Biochemist: The target is a bacterial ChrR-like cupin domain-containing protein: MSLDRPPVPYHDLDLSEGWEQVPGGAPGVEQKMLSDVLDEEAKRGVRTRLIRFRPGTVAPDVFLHDYWEEVYLIEGTLIMGCDREGRGGSAHAAPGYACRPPGTPHGPFASPQGCLFFEIQYYA

The starting design is a 68-residue minibinder: MTRIEDMAARHGRALPYFDKRGFTDEQILDRLERAARRKGATDAEVARGRRLLAASIRAYNRRMGRPS

The two are predicted to dock like this:
Amino acid sequence: MSLDRPPVPYHDLDLSEGWEQVPGGAPGVEQKMLSDVLDEEAKRGVRTRLIRFRPGTVAPDVFLHDYWEEVYLIEGTLIMGCDREGRGGSAHAAPGYACRPPGTPHGPFASPQGCLFFEIQYYA
Amino acid sequence: MTRIEDMAARHGRALPYFDKRGFTDEQILDRLERAARRKGATDAEVARGRRLLAASIRAYNRRMGRPS
Repeated sequence: MSLDRPPVPYHDLDLSEGWEQVPGGAPGVEQKMLSDVLDEEAKRGVRTRLIRFRPGTVAPDVFLHDYWEEVYLIEGTLIMGCDREGRGGSAHAAPGYACRPPGTPHGPFASPQGCLFFEIQYYA
Repeated sequence: MTRIEDMAARHGRALPYFDKRGFTDEQILDRLERAARRKGATDAEVARGRRLLAASIRAYNRRMGRPS
């Protein structure tokens, strides 16, 4: 029923360091976890994180989550729906927004100049 | 439906999307396997998922007029 998510007091973020590799992601796709109480086994909860693509990153995978995903492109440019080598697709400069219902395929992605976006993933 | 059956079905529904982005049949099967193993799938579950998805791929290739 209710979301069991601990409070996180306001705090500054340091975007210059502390990035970690997204598990299972391509080289250059990094995250800063803001809050993570997503439980895929129980199909409950929510995860919020920042994602960074280093300049020149190509993420050749396609994603098929069974949860909702909302993204807000904060900075830079993201190519969406390219081929596995980053060719084609559509380029989007910040600011931008998408909401993806469960099972919406997305990717591959590329970011020649790099980008930063906010991501919320959740079960409704 | 088991987790692996659900995952295979989701990949099967996405076959036109993968095709448009230049994925080969084996790349699509490998993608299912990687996702399943991240969720703790056993070798038997992966093998079943790959069989189910391969059948979907063959059906899709027939609809597209391709060798299967």

Where do they meet?

Structural biologist: On the target's loops. Every structure and effect here is predicted, with no binding measurements behind it. The binder's helix 1 lies against a nonpolar patch formed by target V62, L64, P105 and P108. Binder F23, in the following loop, sits among target D61, V62, R84 and P108, while helix 2 reaches the target's acidic D61 and E40.

Biochemist: Compare R21Q/Q27D with the starting design: which binds more tightly?

Structural biologist: The starting design is predicted to, so it stays. In helix 1, Q21 trades arginine's contact with target P108 for backbone hydrogen bonds to target G81 and C82. In helix 2, D27 forms a salt bridge with target R84, where glutamine simply rested. Binder R10 also loses its hydrogen bond to target L64. The new polar contacts may not repay the cost of shedding water.

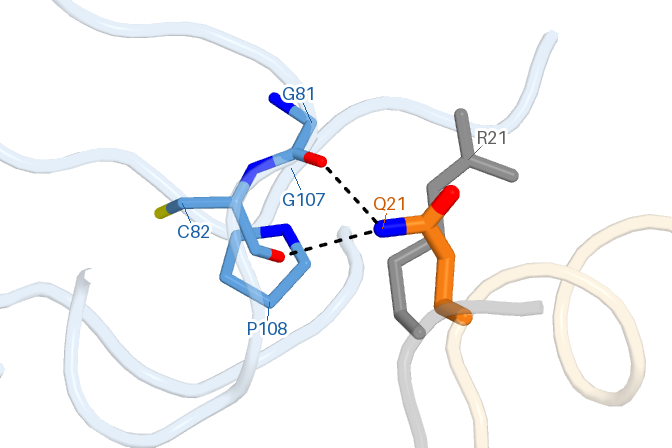
R21Q near target G81, C82 and P108, with the old side chain gray, the new one orange and target residues blue. Throughout, dashed lines are the polar contacts of just the one model drawn; some don't hold up in repeat predictions, and the text doesn't count them.

Biochemist: Does D6R/R10M bring a gain in affinity?

Structural biologist: Yes, predicted affinity improves, and both helix 1 replacements carry forward. R10 hydrogen-bonded to the backbone of target L64, whereas M10 lies along target L64, H65, D66 and G103. D6 had no lasting contact, and R6 sits near the similarly charged target K43. That makes methionine's packing the likelier benefit, though the two replacements aren't separated.

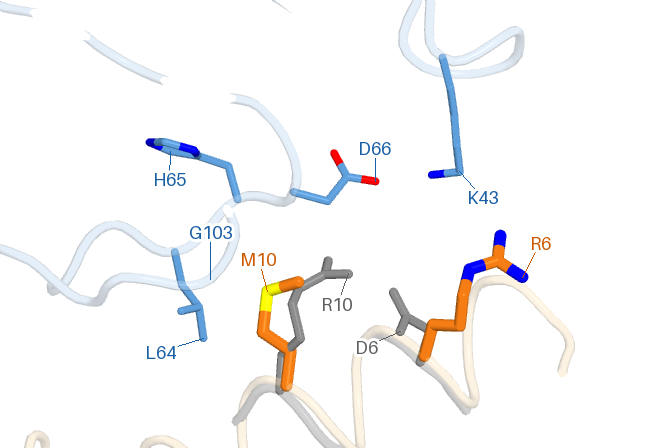
D6R/R10M beside target K43, L64, H65, D66 and G103.

Biochemist: Tell me whether R6W/R31K raises binding.

Structural biologist: It doesn't; it lowers predicted binding and is dropped. W6 removes the charge near target K43 and leans on target H65 and D66, while binder M10 loses touch with D66. In helix 2, R31 made a salt bridge with target D61 and a hydrogen bond to the target's V62 backbone, but K31 merely rests against D61. Either replacement could be responsible.

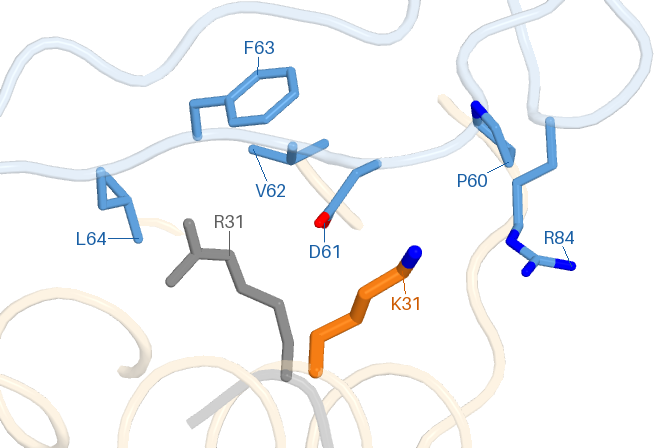
R31K beside target D61, V62, F63 and L64.

Biochemist: Which binds more tightly, F18L/R21V or the best design so far?

Structural biologist: The variant, by prediction, so both replacements are kept. In helix 1, L18 touches target V62 as phenylalanine did. V21 preserves arginine's contact with target P108 and adds target G81. A compact nonpolar side chain plausibly suits that glycine and proline surface, although the gain belongs to the pair.

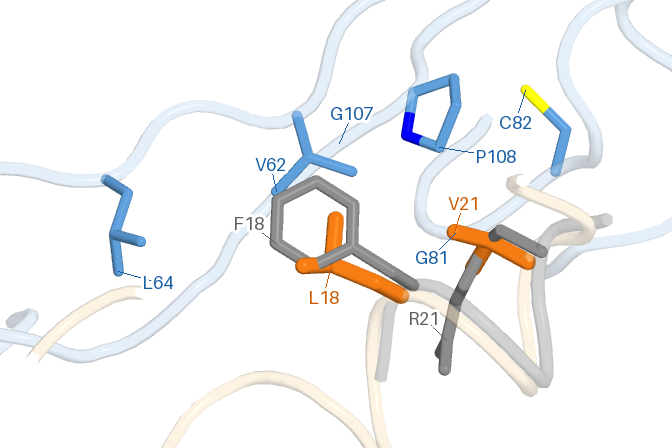
F18L/R21V with target V62, L64, G81 and P108.

Biochemist: Is R6G/R31M a gain in affinity?

Structural biologist: No, it reduces computed affinity, and neither replacement stays. G6 removes the charge near target K43, but glycine can destabilize a helix. M31 settles against target V62 and L64, giving up arginine's salt bridge and its hydrogen bond to the V62 backbone. Lysine lacked that bond too, though both variants also alter binder position 6.

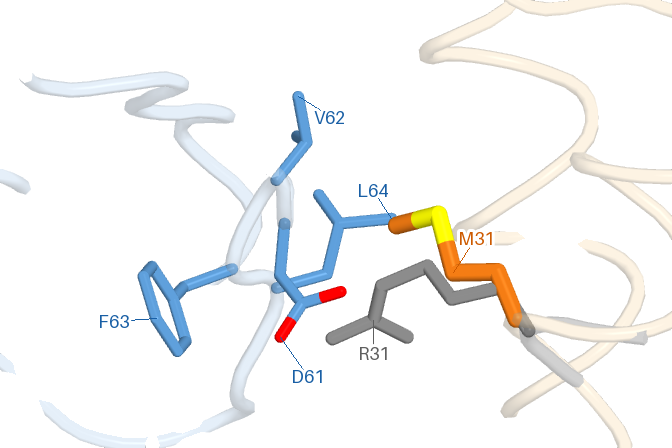
R31M next to target D61, V62, F63 and L64.

Biochemist: Does F23Y raise binding?

Structural biologist: It doesn't; predicted binding falls sharply, so F23 stays. This loop phenylalanine nestles against target D61, V62 and R84. Tyrosine adds hydrogen bonds to target D61 and the backbone of P60 and V62, but binder V21 loses target G81 and binder Q27 loses target R84. Accommodating the hydroxyl may push the neighbouring contacts out of place.

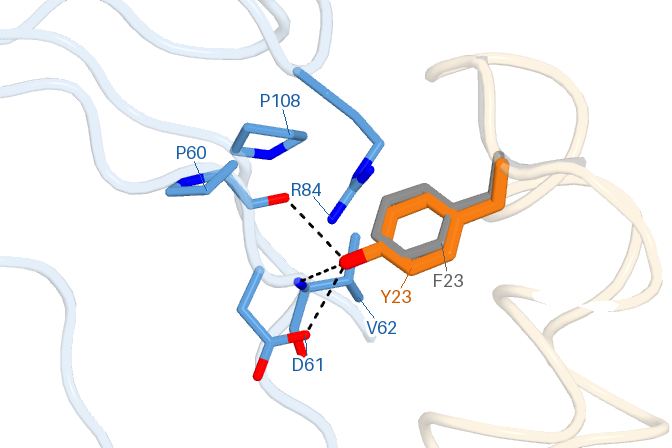
F23Y among target P60, D61, V62, R84 and P108.

Biochemist: Compare F23D/R34K with the best design so far: which binds more tightly?

Structural biologist: The best design so far is predicted to, and it stands. D23 exchanges the ring's packing for a salt bridge with target R84, while K34 in helix 2 retains arginine's bridge to target D61. Binder R31 rearranges, losing its bonds to target D61 and V62. A new charge pair probably can't make up for those losses.

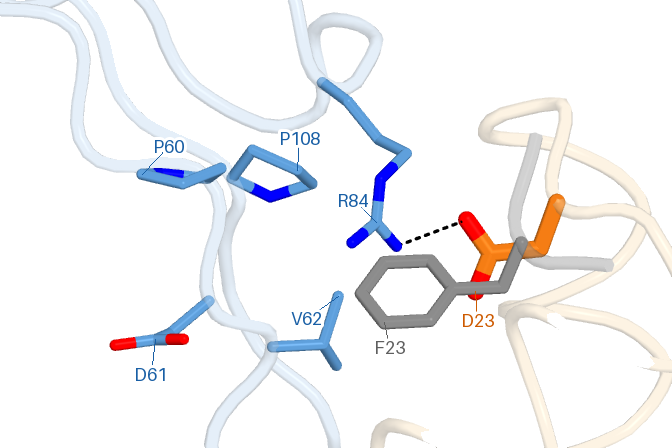
F23D among target P60, D61, V62, R84 and P108.

Biochemist: Is R31N a gain-of-affinity replacement?

Structural biologist: Yes, modelled affinity improves, and N31 carries forward. It gives up the salt bridge with target D61 but keeps the hydrogen bond to the target's V62 backbone. Binder F23 regains target P108, and binder R38 gains a hydrogen bond to the backbone of target G24, although binder R34 now approaches the positive target R84. The shorter amide seems to supply the useful bond while letting its neighbours settle.

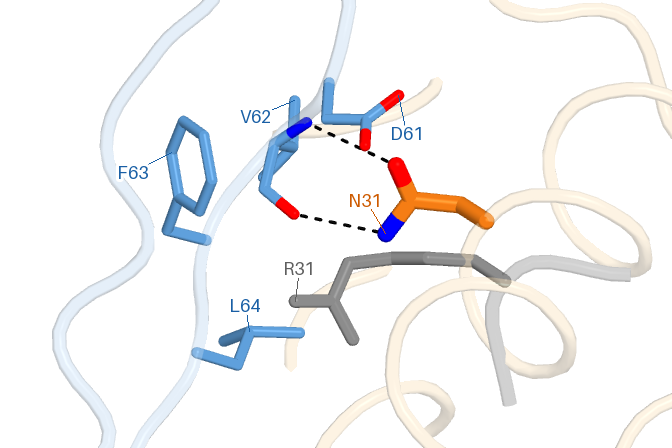
R31N beside target D61, V62, F63 and L64.

Biochemist: Say whether V21L/R38M raises binding.

Structural biologist: It doesn't; binding is expected to weaken, so the variant is set aside. L21 still touches target G81 but loses P108. In helix 2, M38 stays against target G24, without arginine's backbone hydrogen bond there or its salt bridge to target D61. Losses at either position could explain the result.

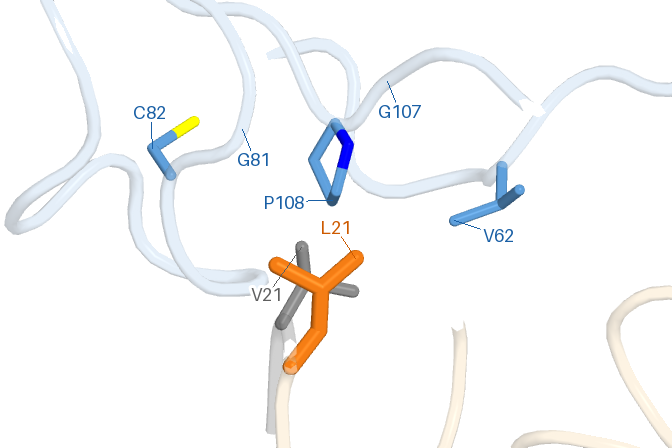
V21L near target G81, C82, G107 and P108.

Biochemist: Which holds the target more tightly, N31I or the best design so far?

Structural biologist: The best design so far, by a wide predicted margin, so N31 remains. Isoleucine's side chain can't hydrogen-bond to the target's V62 backbone and only grazes D61 and V62. Binder A14 also loses target L64, and binder V21 loses target G81. Together with the lysine and methionine variants, this single replacement suggests that the backbone bond is what matters here.

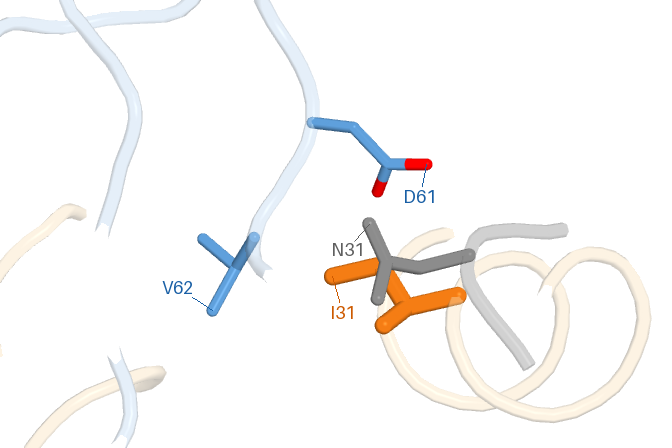
N31I next to target D61 and V62.

Biochemist: Does K39R gain any affinity?

Structural biologist: No, predicted affinity is essentially unchanged, and K39 stays. Both side chains form a salt bridge from helix 2 to target E40. Arginine adds some packing there, but the shared positive charge appears to be enough.

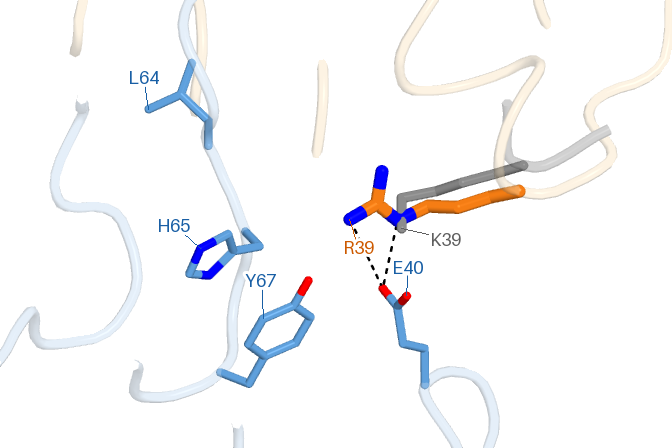
K39R with target E40, L64, H65 and Y67.

Biochemist: Does the binder replacement M64E raise binding?

Structural biologist: It doesn't; computed binding is flat, so it isn't adopted. This position lies in helix 3, where neither methionine nor glutamate makes lasting contact with the target.

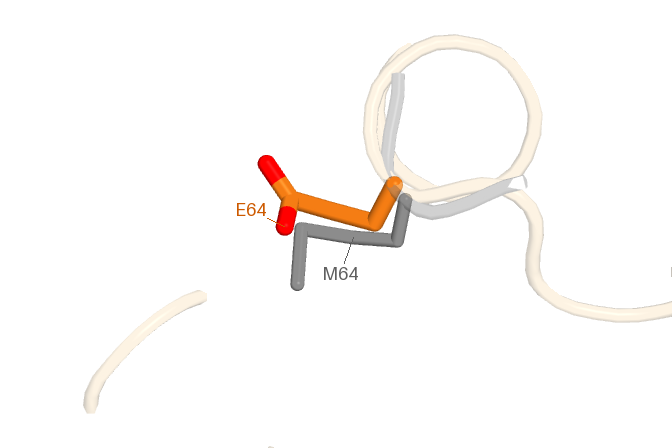
Binder replacement M64E, with no target residue close enough to draw.

Biochemist: Compare L18F/D25S with the best design so far: which binds more tightly?

Structural biologist: Neither; they look equivalent in the predictions, and the design stays as it is. F18 keeps leucine's contact with target V62 and adds target L64. Binder position 25, in helix 2, has no steady partner either way. Since restoring phenylalanine costs nothing evident here, the earlier F18L/R21V gain may owe more to valine.

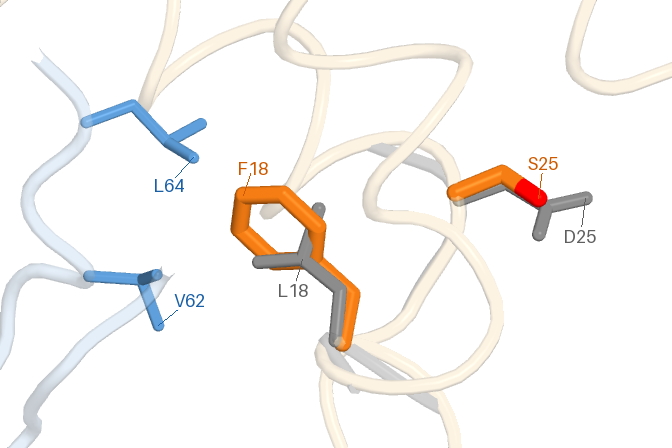
L18F/D25S with target V62 and L64.

Biochemist: Is H11S/L18M a gain in affinity?

Structural biologist: No, modelled affinity is about the same, and neither is kept. In helix 1, H11 rests on target L64, which the smaller serine scarcely reaches. M18 covers target V62 as leucine did, and binder N31 gains packing there. The histidine contact may be dispensable, or its loss offset.

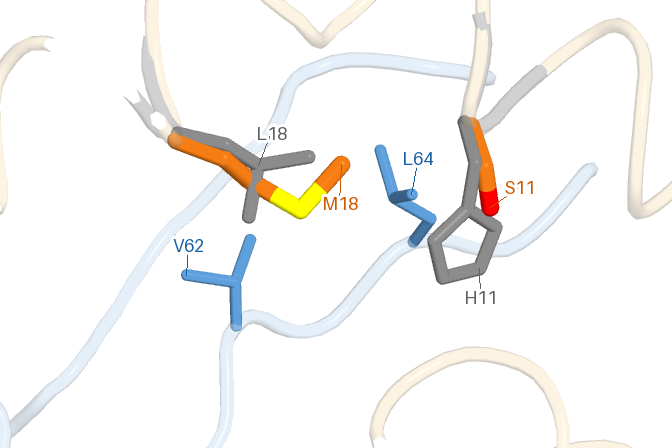
H11S/L18M with target V62 and L64.

Biochemist: Tell me whether L18I raises binding.

Structural biologist: It doesn't; predicted binding holds level, so L18 remains. Isoleucine meets target V62 just as leucine does. That contact seems to accept nonpolar side chains of several shapes.

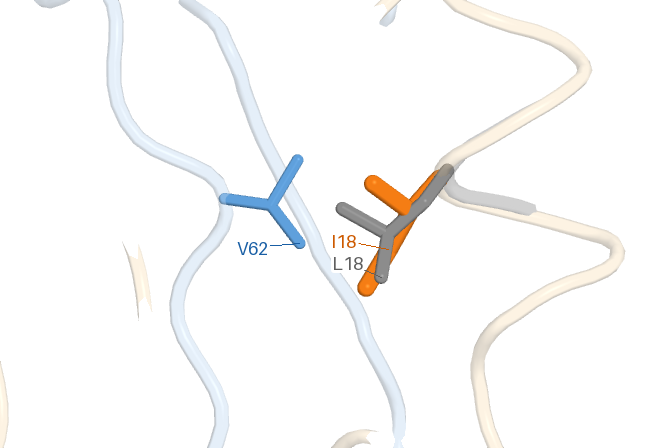
L18I beside target V62.

Biochemist: Which binds more tightly, A55R/I57V or the best design so far?

Structural biologist: Neither is predicted to have the edge, so nothing carries forward. Both positions are in helix 3 and make no persistent target contact before or after, which probably explains the indifference.

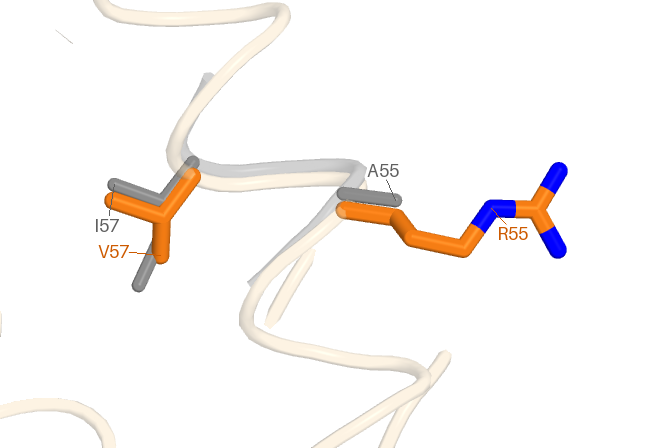
A55R/I57V, with no target residue near enough to show.

Biochemist: Does Y17M/R34Y bring a gain in affinity?

Structural biologist: No, predicted affinity drops steeply, and the variant is discarded. In helix 1, Y17 lies against target V62, P105 and G107 and hydrogen-bonds to the G107 backbone, while binder R34 pairs with target D61. The variant can't be placed reliably on the target, so there are no new contacts to explain the drop or assign it to one replacement.

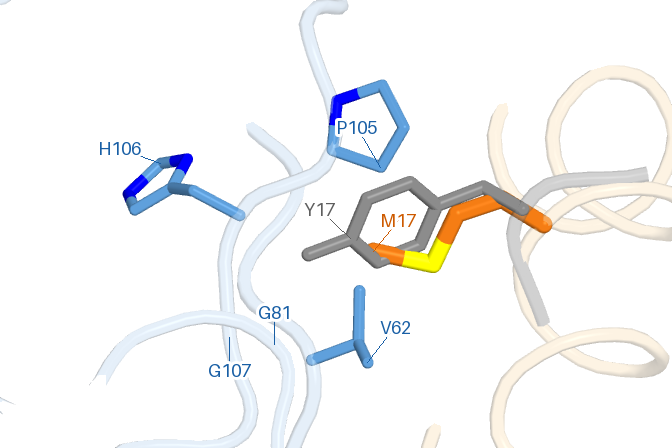
Y17M with target V62, G81, P105, H106 and G107.

Biochemist: Say whether R3Q/F23V raises binding.

Structural biologist: It doesn't; it greatly lowers predicted binding and isn't kept. In helix 1, Q3 loses arginine's salt bridge with target E41. V23 reaches only target R84, where phenylalanine also covered D61, V62 and P108. Valine is probably too small for that space, though the missing salt bridge may contribute.

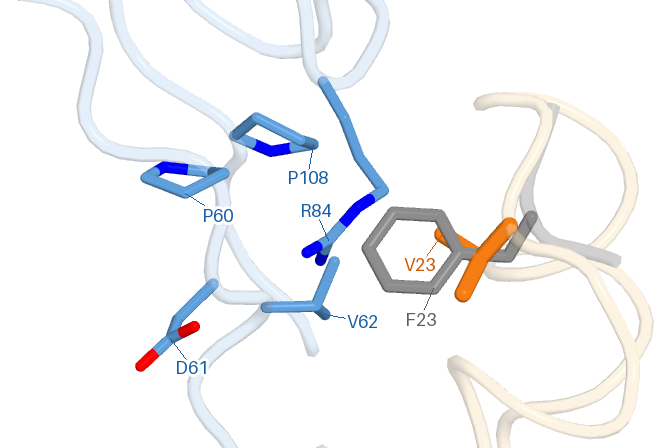
F23V among target P60, D61, V62, R84 and P108.

Biochemist: Which design comes out best overall?

Structural biologist: The one carrying D6R/R10M/F18L/R21V/R31N, which has a confidently modelled interface and is predicted to bind far better than the start. Its sequence is: MTRIERMAAMHGRALPYLDKVGFTDEQILDNLERAARRKGATDAEVARGRRLLAASIRAYNRRMGRPS

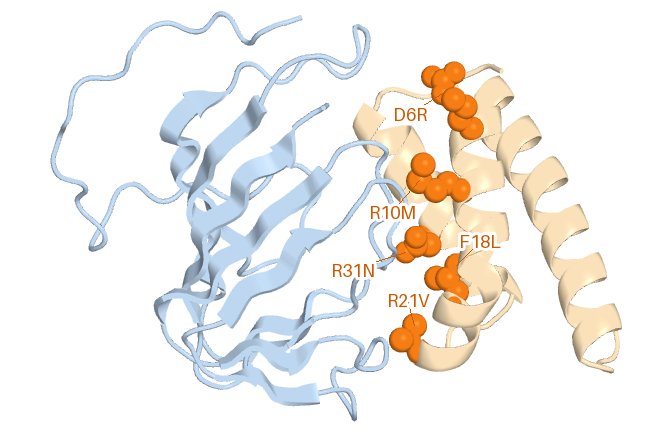
The final complex, with the target pale blue, the binder pale orange and side chains that differ from the start as orange spheres.

Biochemist: So what does this target want from a binder?

Structural biologist: The predictions favor well-fitted nonpolar contacts alongside hydrogen bonds to the target's loop backbone. The clearest preferences are binder F23, lying among target D61, V62, R84 and P108, and binder N31, a short amide bonding to the V62 backbone. Paired replacements also support methionine at binder position 10, along target L64 to D66, and a compact valine at 21, against target G81 and P108.

With less certainty about each one's share, they favor keeping binder Y17 against target G107 and positive side chains at binder positions 3, 34, 38 and 39, facing target E41, D61 and E40. Binder position 18 accepts several nonpolar residues, and the helix 3 replacements make little difference. The predictions argue against adding a hydroxyl to binder F23, shrinking it, or putting a nonpolar side chain at 31. They also warn against gaining a hydrogen bond or salt bridge at the expense of the surrounding fit.